# Fitting a minibinder to TusB, side chain by side chain

How do you cover a protein surface where aromatic rings sit among charged and polar groups? Burying a ring is usually favorable, but burying its polar neighbors strips away their water, a cost that new hydrogen bonds or salt bridges must repay. That is the problem posed by a largely helical site on TusB, a sulfurtransferase complex subunit from Pasteurellaceae.

The target sequence: MLYTFAEASYPEGVLLTYLQQTTSQDAIVLWQDGVYLCVKYPEVFSSLNTSCYALDIDVGARNLYQFVSSIENVKTISLTELVELTEQYFPQLAL

The starting minibinder, 93 residues long: NNSDLYMSKAEEFIVEKFKAQVKNIADGEEVDEEELKQNLDGYMSVIKVDDFSLKALKAILKDAKKLDKILGGKSKHVKRFIRKLEKLIKEAQ

Predicted complex (target, then binder):
Amino acid sequence: MLYTFAEASYPEGVLLTYLQQTTSQDAIVLWQDGVYLCVKYPEVFSSLNTSCYALDIDVGARNLYQFVSSIENVKTISLTELVELTEQYFPQLAL
Amino acid sequence: NNSDLYMSKAEEFIVEKFKAQVKNIADGEEVDEEELKQNLDGYMSVIKVDDFSLKALKAILKDAKKLDKILGGKSKHVKRFIRKLEKLIKEAQ
Repeated sequence: MLYTFAEASYPEGVLLTYLQQTTSQDAIVLWQDGVYLCVKYPEVFSSLNTSCYALDIDVGARNLYQFVSSIENVKTISLTELVELTEQYFPQLAL
Repeated sequence: NNSDLYMSKAEEFIVEKFKAQVKNIADGEEVDEEELKQNLDGYMSVIKVDDFSLKALKAILKDAKKLDKILGGKSKHVKRFIRKLEKLIKEAQ
């Protein structure tokens, strides 16, 4: 399954609930304001056994590259790579 | 498995990262003004999105004033960052 997160915050415990459901068979995409999530909770995202990706244009637009680049398990990706992920992981859960 | 996850305080990460960056500049790391602007804009965006506590804002302000002194008071970007922090602190009181 592909989990896409577009928001900088979610109701109490909701983010953790979704992240805990993911497995090594899933992928996580952070885009739009969702790129803030891994900067806010670096230990959570670095501890996931789930592949995690942040869209480069959204990271750059928010001046977050210095933060995102330091978080293990989070890779910045291009739009082309995001399209490839949507073809590889199915279904998509947009959050 | 991801069942062992827990939420940590996001502002503590940012406070410690900024403190370390100021220390590196004090120890002789070169400062490019455009990169400094982008970095400070990045810190400010996270501070505003996560609505940092008064304690965290004051800690960042202390280190921002150190950075201003290290740079001889010549960086308009550092002075603007300090003014934004002071505004946020005033609004939080």

In the starting model, the binder's first helix lies against target K40, P42 and F67. Its second helix reaches from target Q66 and F67 across to Y36, V39 and K40. All structures and binding effects here are computed, and none is measured.

Each step mutates the binder and is judged against the incumbent, the best design so far.

## Step 1: G42S/V49F

Would G42S/V49F be expected to raise or lower binding relative to the start?

Prediction: Lower it, most likely by a lot. Both positions are on helix 2, where G42 grazes target R62, N63, L64 and F67, and V49 rests against target Y36. The variant has no reliable modelled pose. Either larger side chain could crowd the interface, but the pair cannot tell us which.

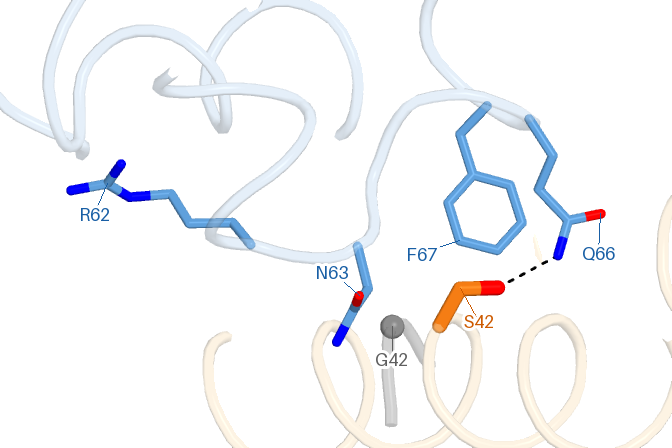
G42S near target R62, N63, Q66 and F67, with the old residue in gray, the new in orange and target residues in blue. In every panel, a dashed line is a polar contact in that particular model; the text counts only contacts that most of the models share.

## Step 2: G42Q/Y43F

Is G42Q/Y43F an improvement over the incumbent?

Prediction: No, it's a long way backward. Binder Y43, on helix 2, leans on target F67, and phenylalanine keeps its ring while dropping the hydroxyl. Glutamine adds a whole side chain where glycine skims the target, making it the likelier suspect, though there is no trustworthy pose to check.

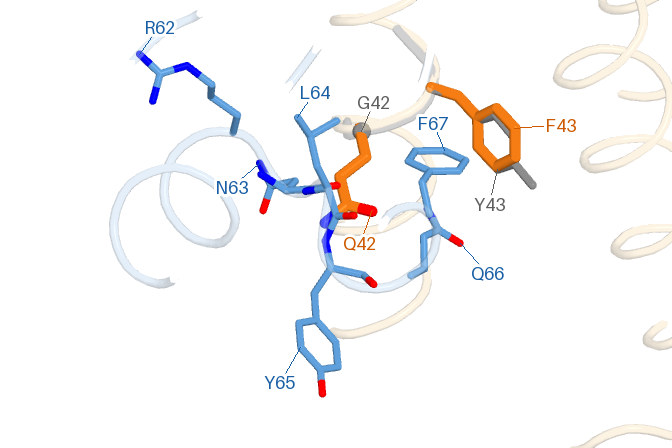
G42Q/Y43F laid onto the incumbent's pose, beside target R62 through F67.

## Step 3: Y43W/R80K

Would the binder bind better or worse after Y43W/R80K?

Prediction: Much better. Tryptophan keeps the contact with target F67 using a broader ring, and the binder shifts. New hydrogen bonds link binder E35 (through backbone) and N39 to target Q66. Binder S45 trades packing against target Y36 for a hydrogen bond, while binder K17 leaves F67.

Position 80, on helix 4, has no lasting target contact before or after. It is tempting to credit tryptophan, but neither mutation is tested alone. Both carry forward in the new incumbent.

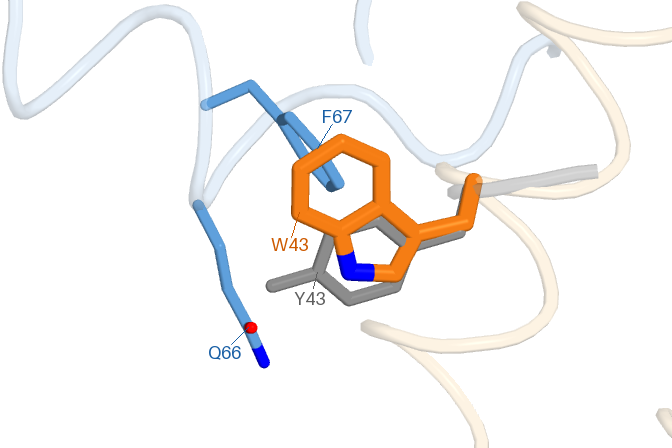
Y43W beside target Q66 and F67.

## Step 4: A10Y/W43V

If A10Y/W43V were the only difference from the incumbent, would binding remain the same?

Prediction: No, it would fall sharply. On helix 1, A10 touches target Y41, whereas tyrosine lies against V39 and K40. Valine at 43 only brushes target Q66 and F67. The binder shifts, bringing its I14 and K17 onto F67 and bonding its Q21 to Q66, but losing the hydrogen bonds gained in step 3. Losing the aromatic partner for F67 plausibly hurts, as may the bulk at 10.

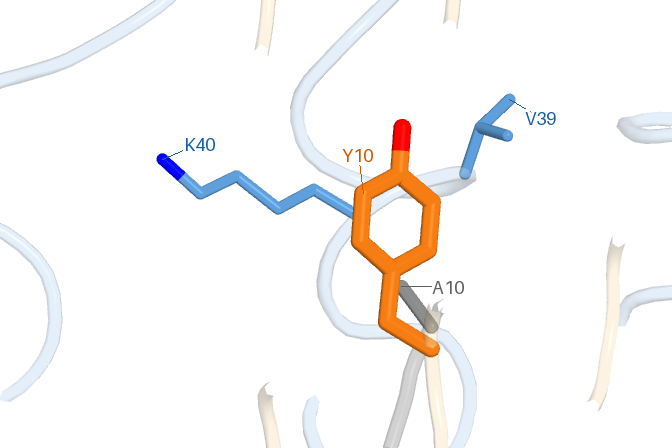
A10Y near target V39 and K40, with the old binder laid onto the new pose.

## Step 5: E35R/D50L

Assume E35R/D50L is introduced. Does binding drop?

Prediction: Yes, steeply. Both acids belong to helix 2: E35 has a backbone hydrogen bond with target Q66, and D50 forms a salt bridge with target K40. Leucine cannot pair with that lysine's charge, and arginine reverses the charge at 35. With no dependable pose for the variant, blaming the salt bridge remains an inference.

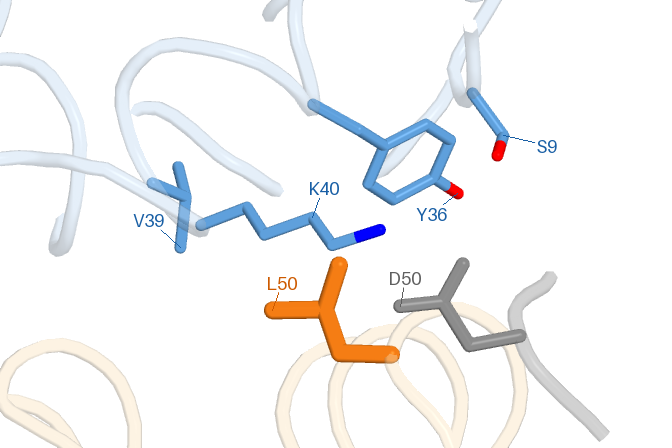
D50L among target S9, Y36, V39 and K40.

## Step 6: G42I/D50Q

Would G42I/D50Q be a setback for this binder?

Prediction: Yes, binding worsens greatly. Isoleucine puts a branched side chain where glycine sits close to target R62, N63, L64 and F67. Glutamine keeps position 50 polar but removes the charge facing target K40. Either could explain why no convincing complex emerges.

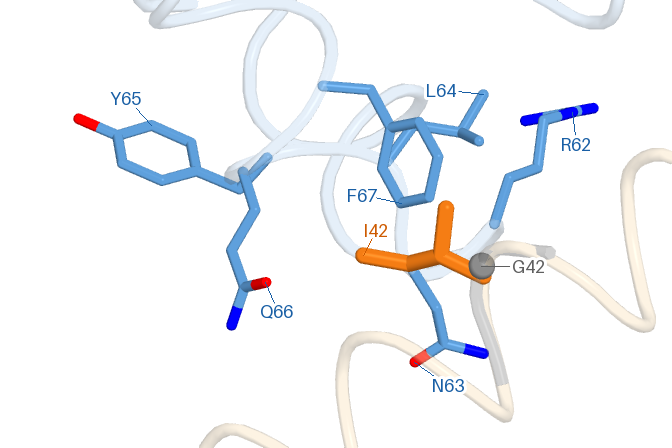
G42I laid onto the incumbent's pose, with target R62 through F67.

## Step 7: S45D

Should S45D raise or lower binding relative to the incumbent?

Prediction: Lower it, most likely severely. On helix 2, S45 hydrogen bonds to target Y36 and the backbone of target R62. Serine's hydroxyl can both donate and accept, while the larger, charged aspartate normally only accepts and is costly to bury. That may be why this mutation alone leaves the binder without a clear placement.

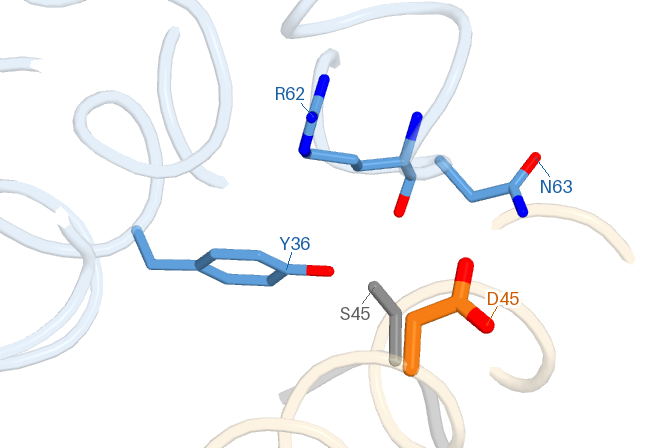
S45D laid onto the incumbent's pose, near target Y36, R62 and N63.

## Step 8: F13N

Does F13N improve on the incumbent?

Prediction: Yes, it's an improvement. On helix 1, F13 sits against target P42. Asparagine gives that up for a hydrogen bond to the backbone of target K40, which suggests that a small amide suits this spot better than a greasy ring. On helix 2, S45 also settles against target Y36, and V49 reaches target A8. F13N joins the incumbent.

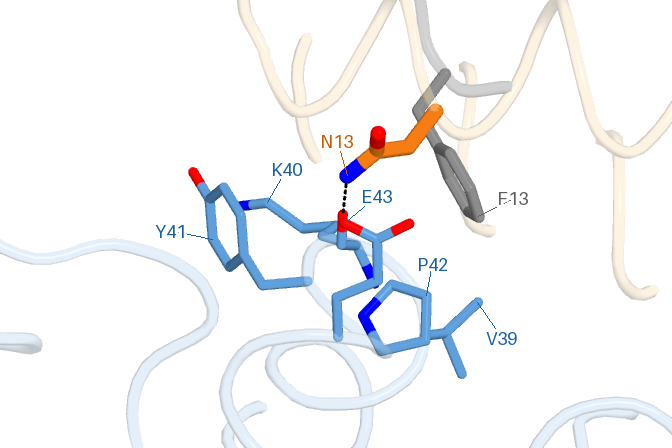
F13N alongside target V39, K40, Y41, P42 and E43.

## Step 9: G42R/V49R

Is binding better or worse after G42R/V49R?

Prediction: Far worse, apparently. One long, charged arginine replaces the glycine next to target R62. The other replaces a compact valine nestled against target A8 and Y36. Crowding and charge repulsion are both plausible, but the modelled pose is too uncertain to say.

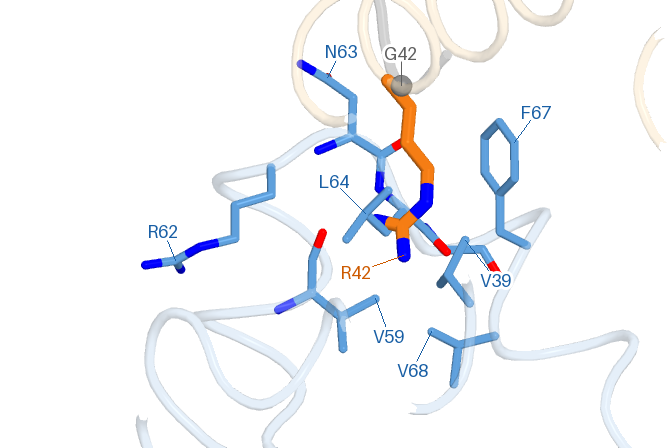
G42R laid onto the incumbent's pose, with target V39, V59, R62, L64 and F67 among its neighbors.

## Step 10: D50G

With D50G as the only change, would binding stay the same?

Prediction: No, it would decrease a great deal. D50 lies along target K40 and pairs with its charge, while glycine keeps no stable target contact. A new contact between binder M7 and target Y41 does not compensate. This isolates position 50 and points to the salt bridge, although glycine may also loosen the helix.

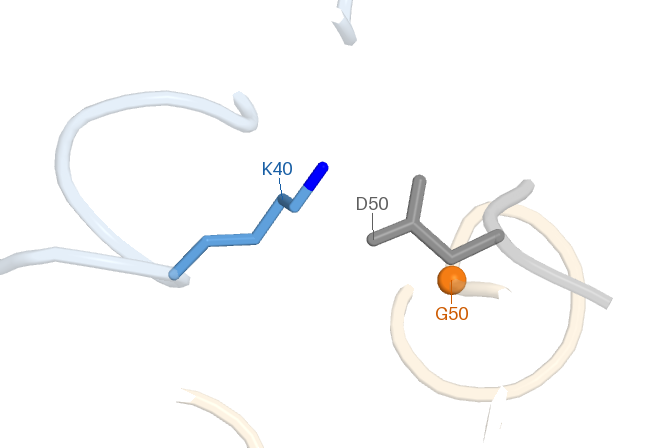
D50G opposite target K40.

## Step 11: E35S/D50H

Suppose the binder carries E35S/D50H. Is binding expected to drop?

Prediction: Yes, by a wide margin. Serine keeps the backbone hydrogen bond with target Q66 and adds another bond to it. Histidine still touches target K40, but a hydrogen bond replaces the salt bridge. Binder S45 and V49 lose their packing against target Y36 and A8, respectively. Read alongside D50G, this suggests that K40 needs a negative partner, though E35S may share the blame.

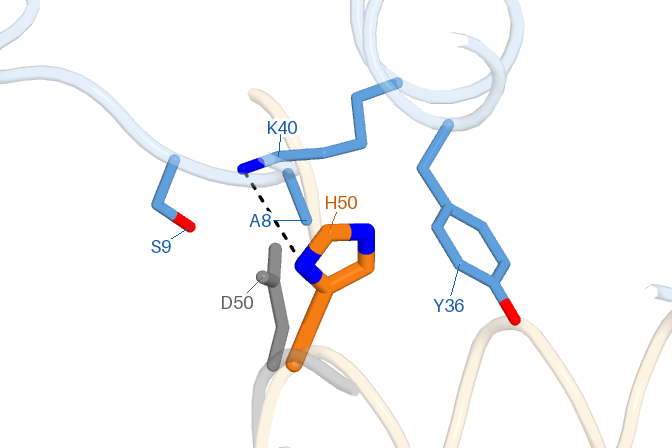
D50H among target A8, S9, Y36 and K40.

## Step 12: W43Y/R83K

Would W43Y/R83K be a move backward?

Prediction: No, a move forward. Tyrosine returns to 43 and stays against target F67. Binder K17 and N39 now touch that ring too, and binder K9 meets target Y41, while N39 loses its hydrogen bond to target Q66. Position 83, on helix 4, has no regular contact with the target in either form.

Swaps between tyrosine and tryptophan have now come out ahead in both directions, each time with an arginine-to-lysine mutation on helix 4. The contacts don't explain this, and neither ring can be called superior. Both mutations enter the incumbent.

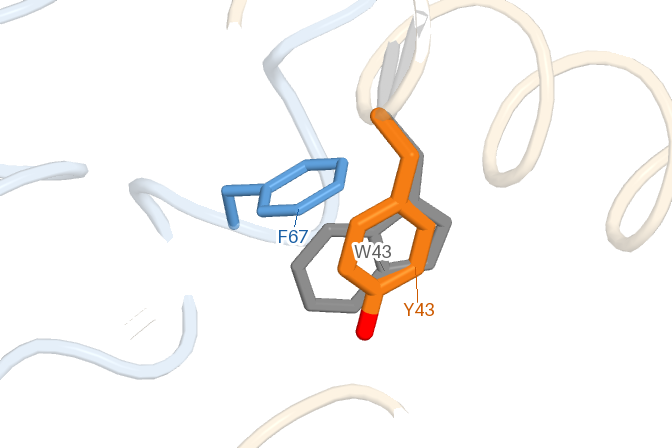
W43Y next to target F67.

## Step 13: S45Y

Would S45Y be expected to strengthen or weaken binding?

Prediction: Weaken it, most likely. Tyrosine spreads over target Y36, R62 and L64 and hydrogen bonds to target D33, but gives up serine's bonds to Y36 and the R62 backbone. Binder N39 and D50 gain bonds to target Q66 and Y36, respectively. On helix 1, however, K9 and A10 leave target Y41, and N13 loses the target K40 backbone. The extra bulk seems to compromise the fit elsewhere.

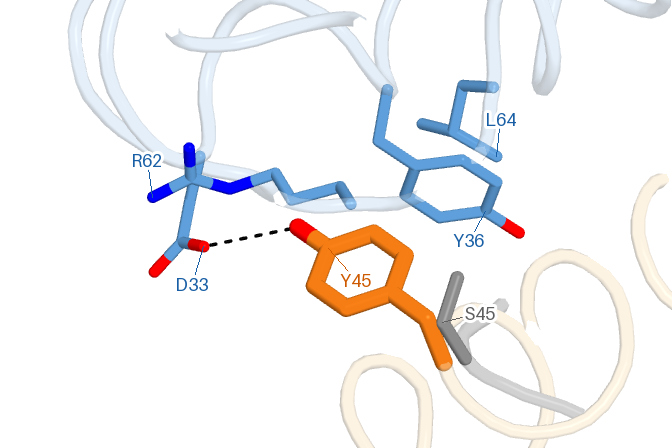
S45Y with target D33, Y36, R62 and L64.

## Step 14: A10K/Q38H

Is the A10K/Q38H variant an advance on the incumbent?

Prediction: No, it's a major setback. A10 tucks against target K40 and Y41, and lysine there brings a positive charge close to that of K40. On helix 2, histidine turns the glancing contact of Q38 with target N63 into a hydrogen bond. Binder N39 trades target F67 for a bond to Q66, while binder K9 loses target Y41 and binder E35 loses its bond to Q66. Repulsion is a reasonable explanation, though it is not isolated.

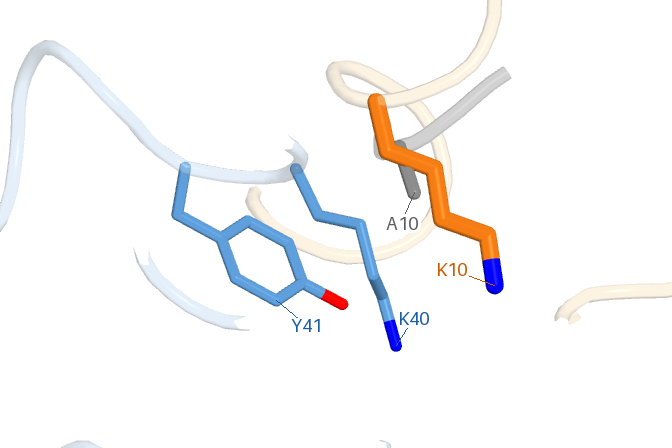
A10K beside target K40 and Y41.

## Step 15: N39Q/V49T

Would the binder hold on better or worse after N39Q/V49T?

Prediction: Worse, apparently. On helix 2, N39 touches target F67, while the longer glutamine lies against Q66 and hydrogen bonds to it. Binder E35 loses its backbone bond with Q66 and simply rests against it. Threonine, about valine's size but polar, bonds to target Y36 and loses target A8. The new hydrogen bonds seem not to repay what is lost.

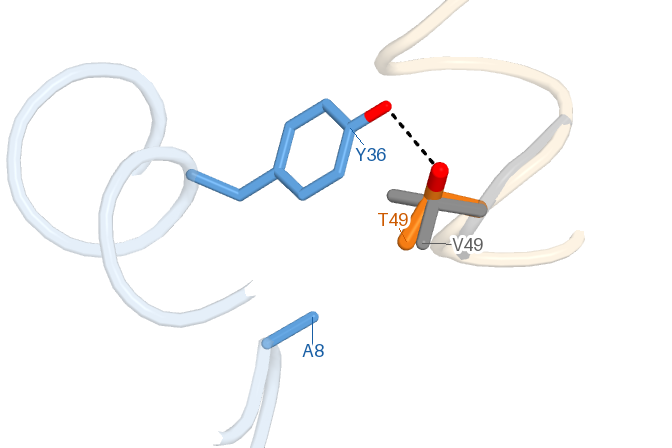
V49T near target A8 and Y36.

## Step 16: K9R

If K9R were the only difference, would binding remain the same?

Prediction: Yes, about the same. On helix 1, arginine lies against target Y41 as lysine does, and adds a salt bridge to target E43. Ion pairs must compete with water, which may be why this one brings no clear gain. The incumbent keeps K9.

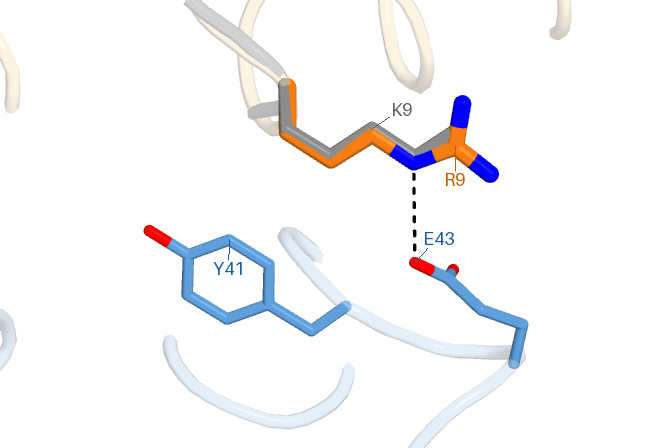
K9R with target Y41 and E43.

## Step 17: K9I

Assume K9I is introduced. Does binding fall?

Prediction: No, it stays roughly level. Isoleucine preserves the contact with target Y41, although binder N13 loses a hydrogen bond it makes to target E43 in the incumbent. Lysine, arginine and isoleucine all offer the ring some hydrocarbon, and charge appears to matter little. K9 stays.

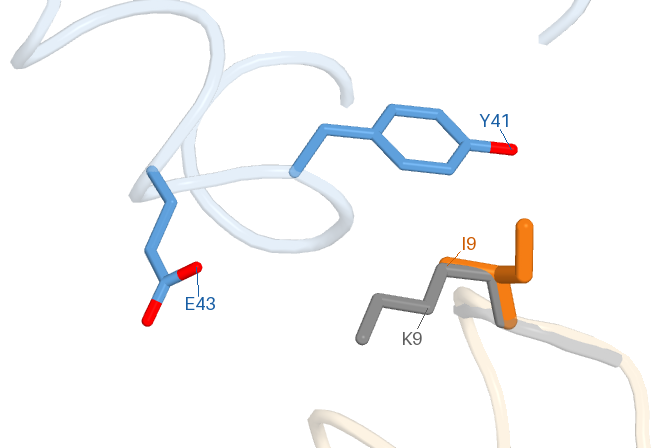
K9I with target Y41 and E43.

## Step 18: N13L/G42N

Would N13L/G42N set this binder back?

Prediction: Yes, binding worsens markedly. Leucine's side chain cannot reproduce the hydrogen bonds from N13 to target E43 and the K40 backbone. Asparagine adds bulk at 42, where helix 2 passes close to the target. As with every variant that replaces this glycine, no credible pose is found, but either mutation could contribute.

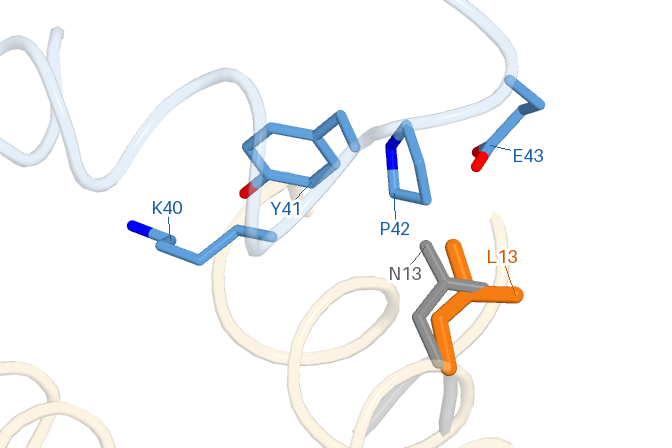
N13L laid onto the incumbent's pose, near target K40, Y41, P42 and E43.

## Step 19: A10T/D41P

Relative to the incumbent, would A10T/D41P raise or lower binding?

Prediction: Lower it, most likely. Threonine stays against target K40 but leaves Y41, and it bonds to the K40 backbone as binder N13 stops doing so. Proline keeps the contact that binder D41 makes with target N63, though it may strain helix 2. Binder Q38 and N39 gain bonds to target N63 and Q66, while binder K9 loses target Y41 and binder E35 loses its bond to Q66. The cost cannot be assigned to either mutation alone.

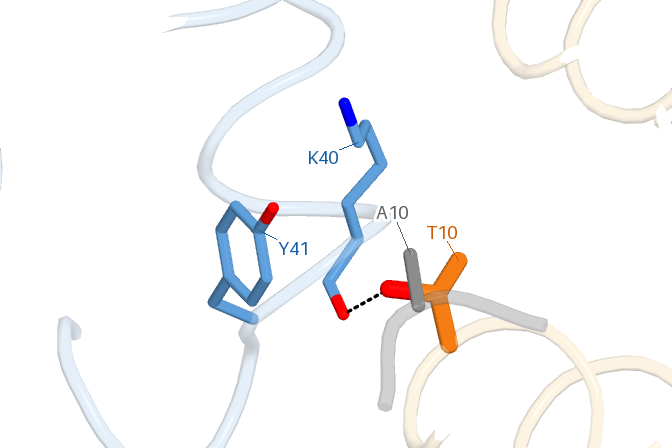
A10T beside target K40 and Y41.

## The best design

The best design overall is the incumbent from step 12: NNSDLYMSKAEENIVEKFKAQVKNIADGEEVDEEELKQNLDGYMSVIKVDDFSLKALKAILKDAKKLDKILGGKSKHVKKFIKKLEKLIKEAQ

It differs from the start by F13N/R80K/R83K, since position 43 ends up as tyrosine again. It is predicted to bind far better than the start, and its interface is modelled with confidence. Only F13N is tested alone, and direct contacts do not account for whatever the helix 4 lysines contribute.

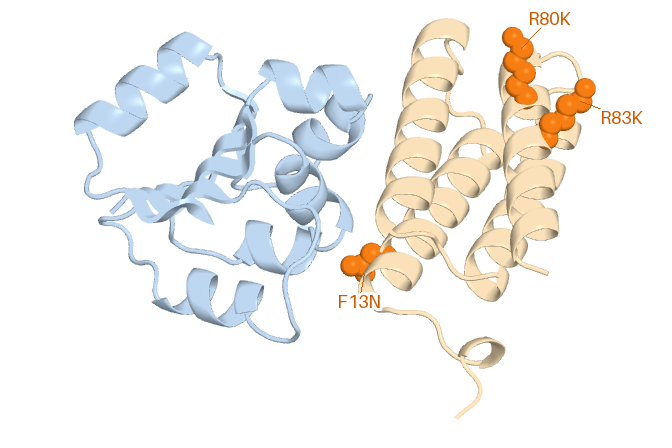
The final complex, with the target in pale blue, the binder in pale orange and the side chains that differ from the start as orange spheres.

## What TusB wants from a binder

The predictions favor a close-fitting helix 2. The clearest preferences are aspartate at binder position 50, paired with target K40, and serine at 45, bonded to target Y36 and the R62 backbone. Paired mutations also support glycine at 42, tyrosine or tryptophan at 43 against target F67, and a compact hydrophobic valine at 49 against target A8 and Y36. Binder E35, N39, D41 and V46 complete this face, meeting target Q66, F67, N63 and Y36, respectively.

On helix 1, they favor asparagine at 13, within bonding reach of target E43 and the K40 backbone, and, less certainly, a small alanine at 10. Binder K17 helps cover target F67, and position 9 accepts lysine, arginine or isoleucine against target Y41.

They argue against adding a side chain at 42, removing the charge at 50, putting an acid or a large ring at 45, or bringing a positive charge close to target K40. Extra contacts alone are a poor guide, since several variants gain hydrogen bonds and are still predicted to bind worse.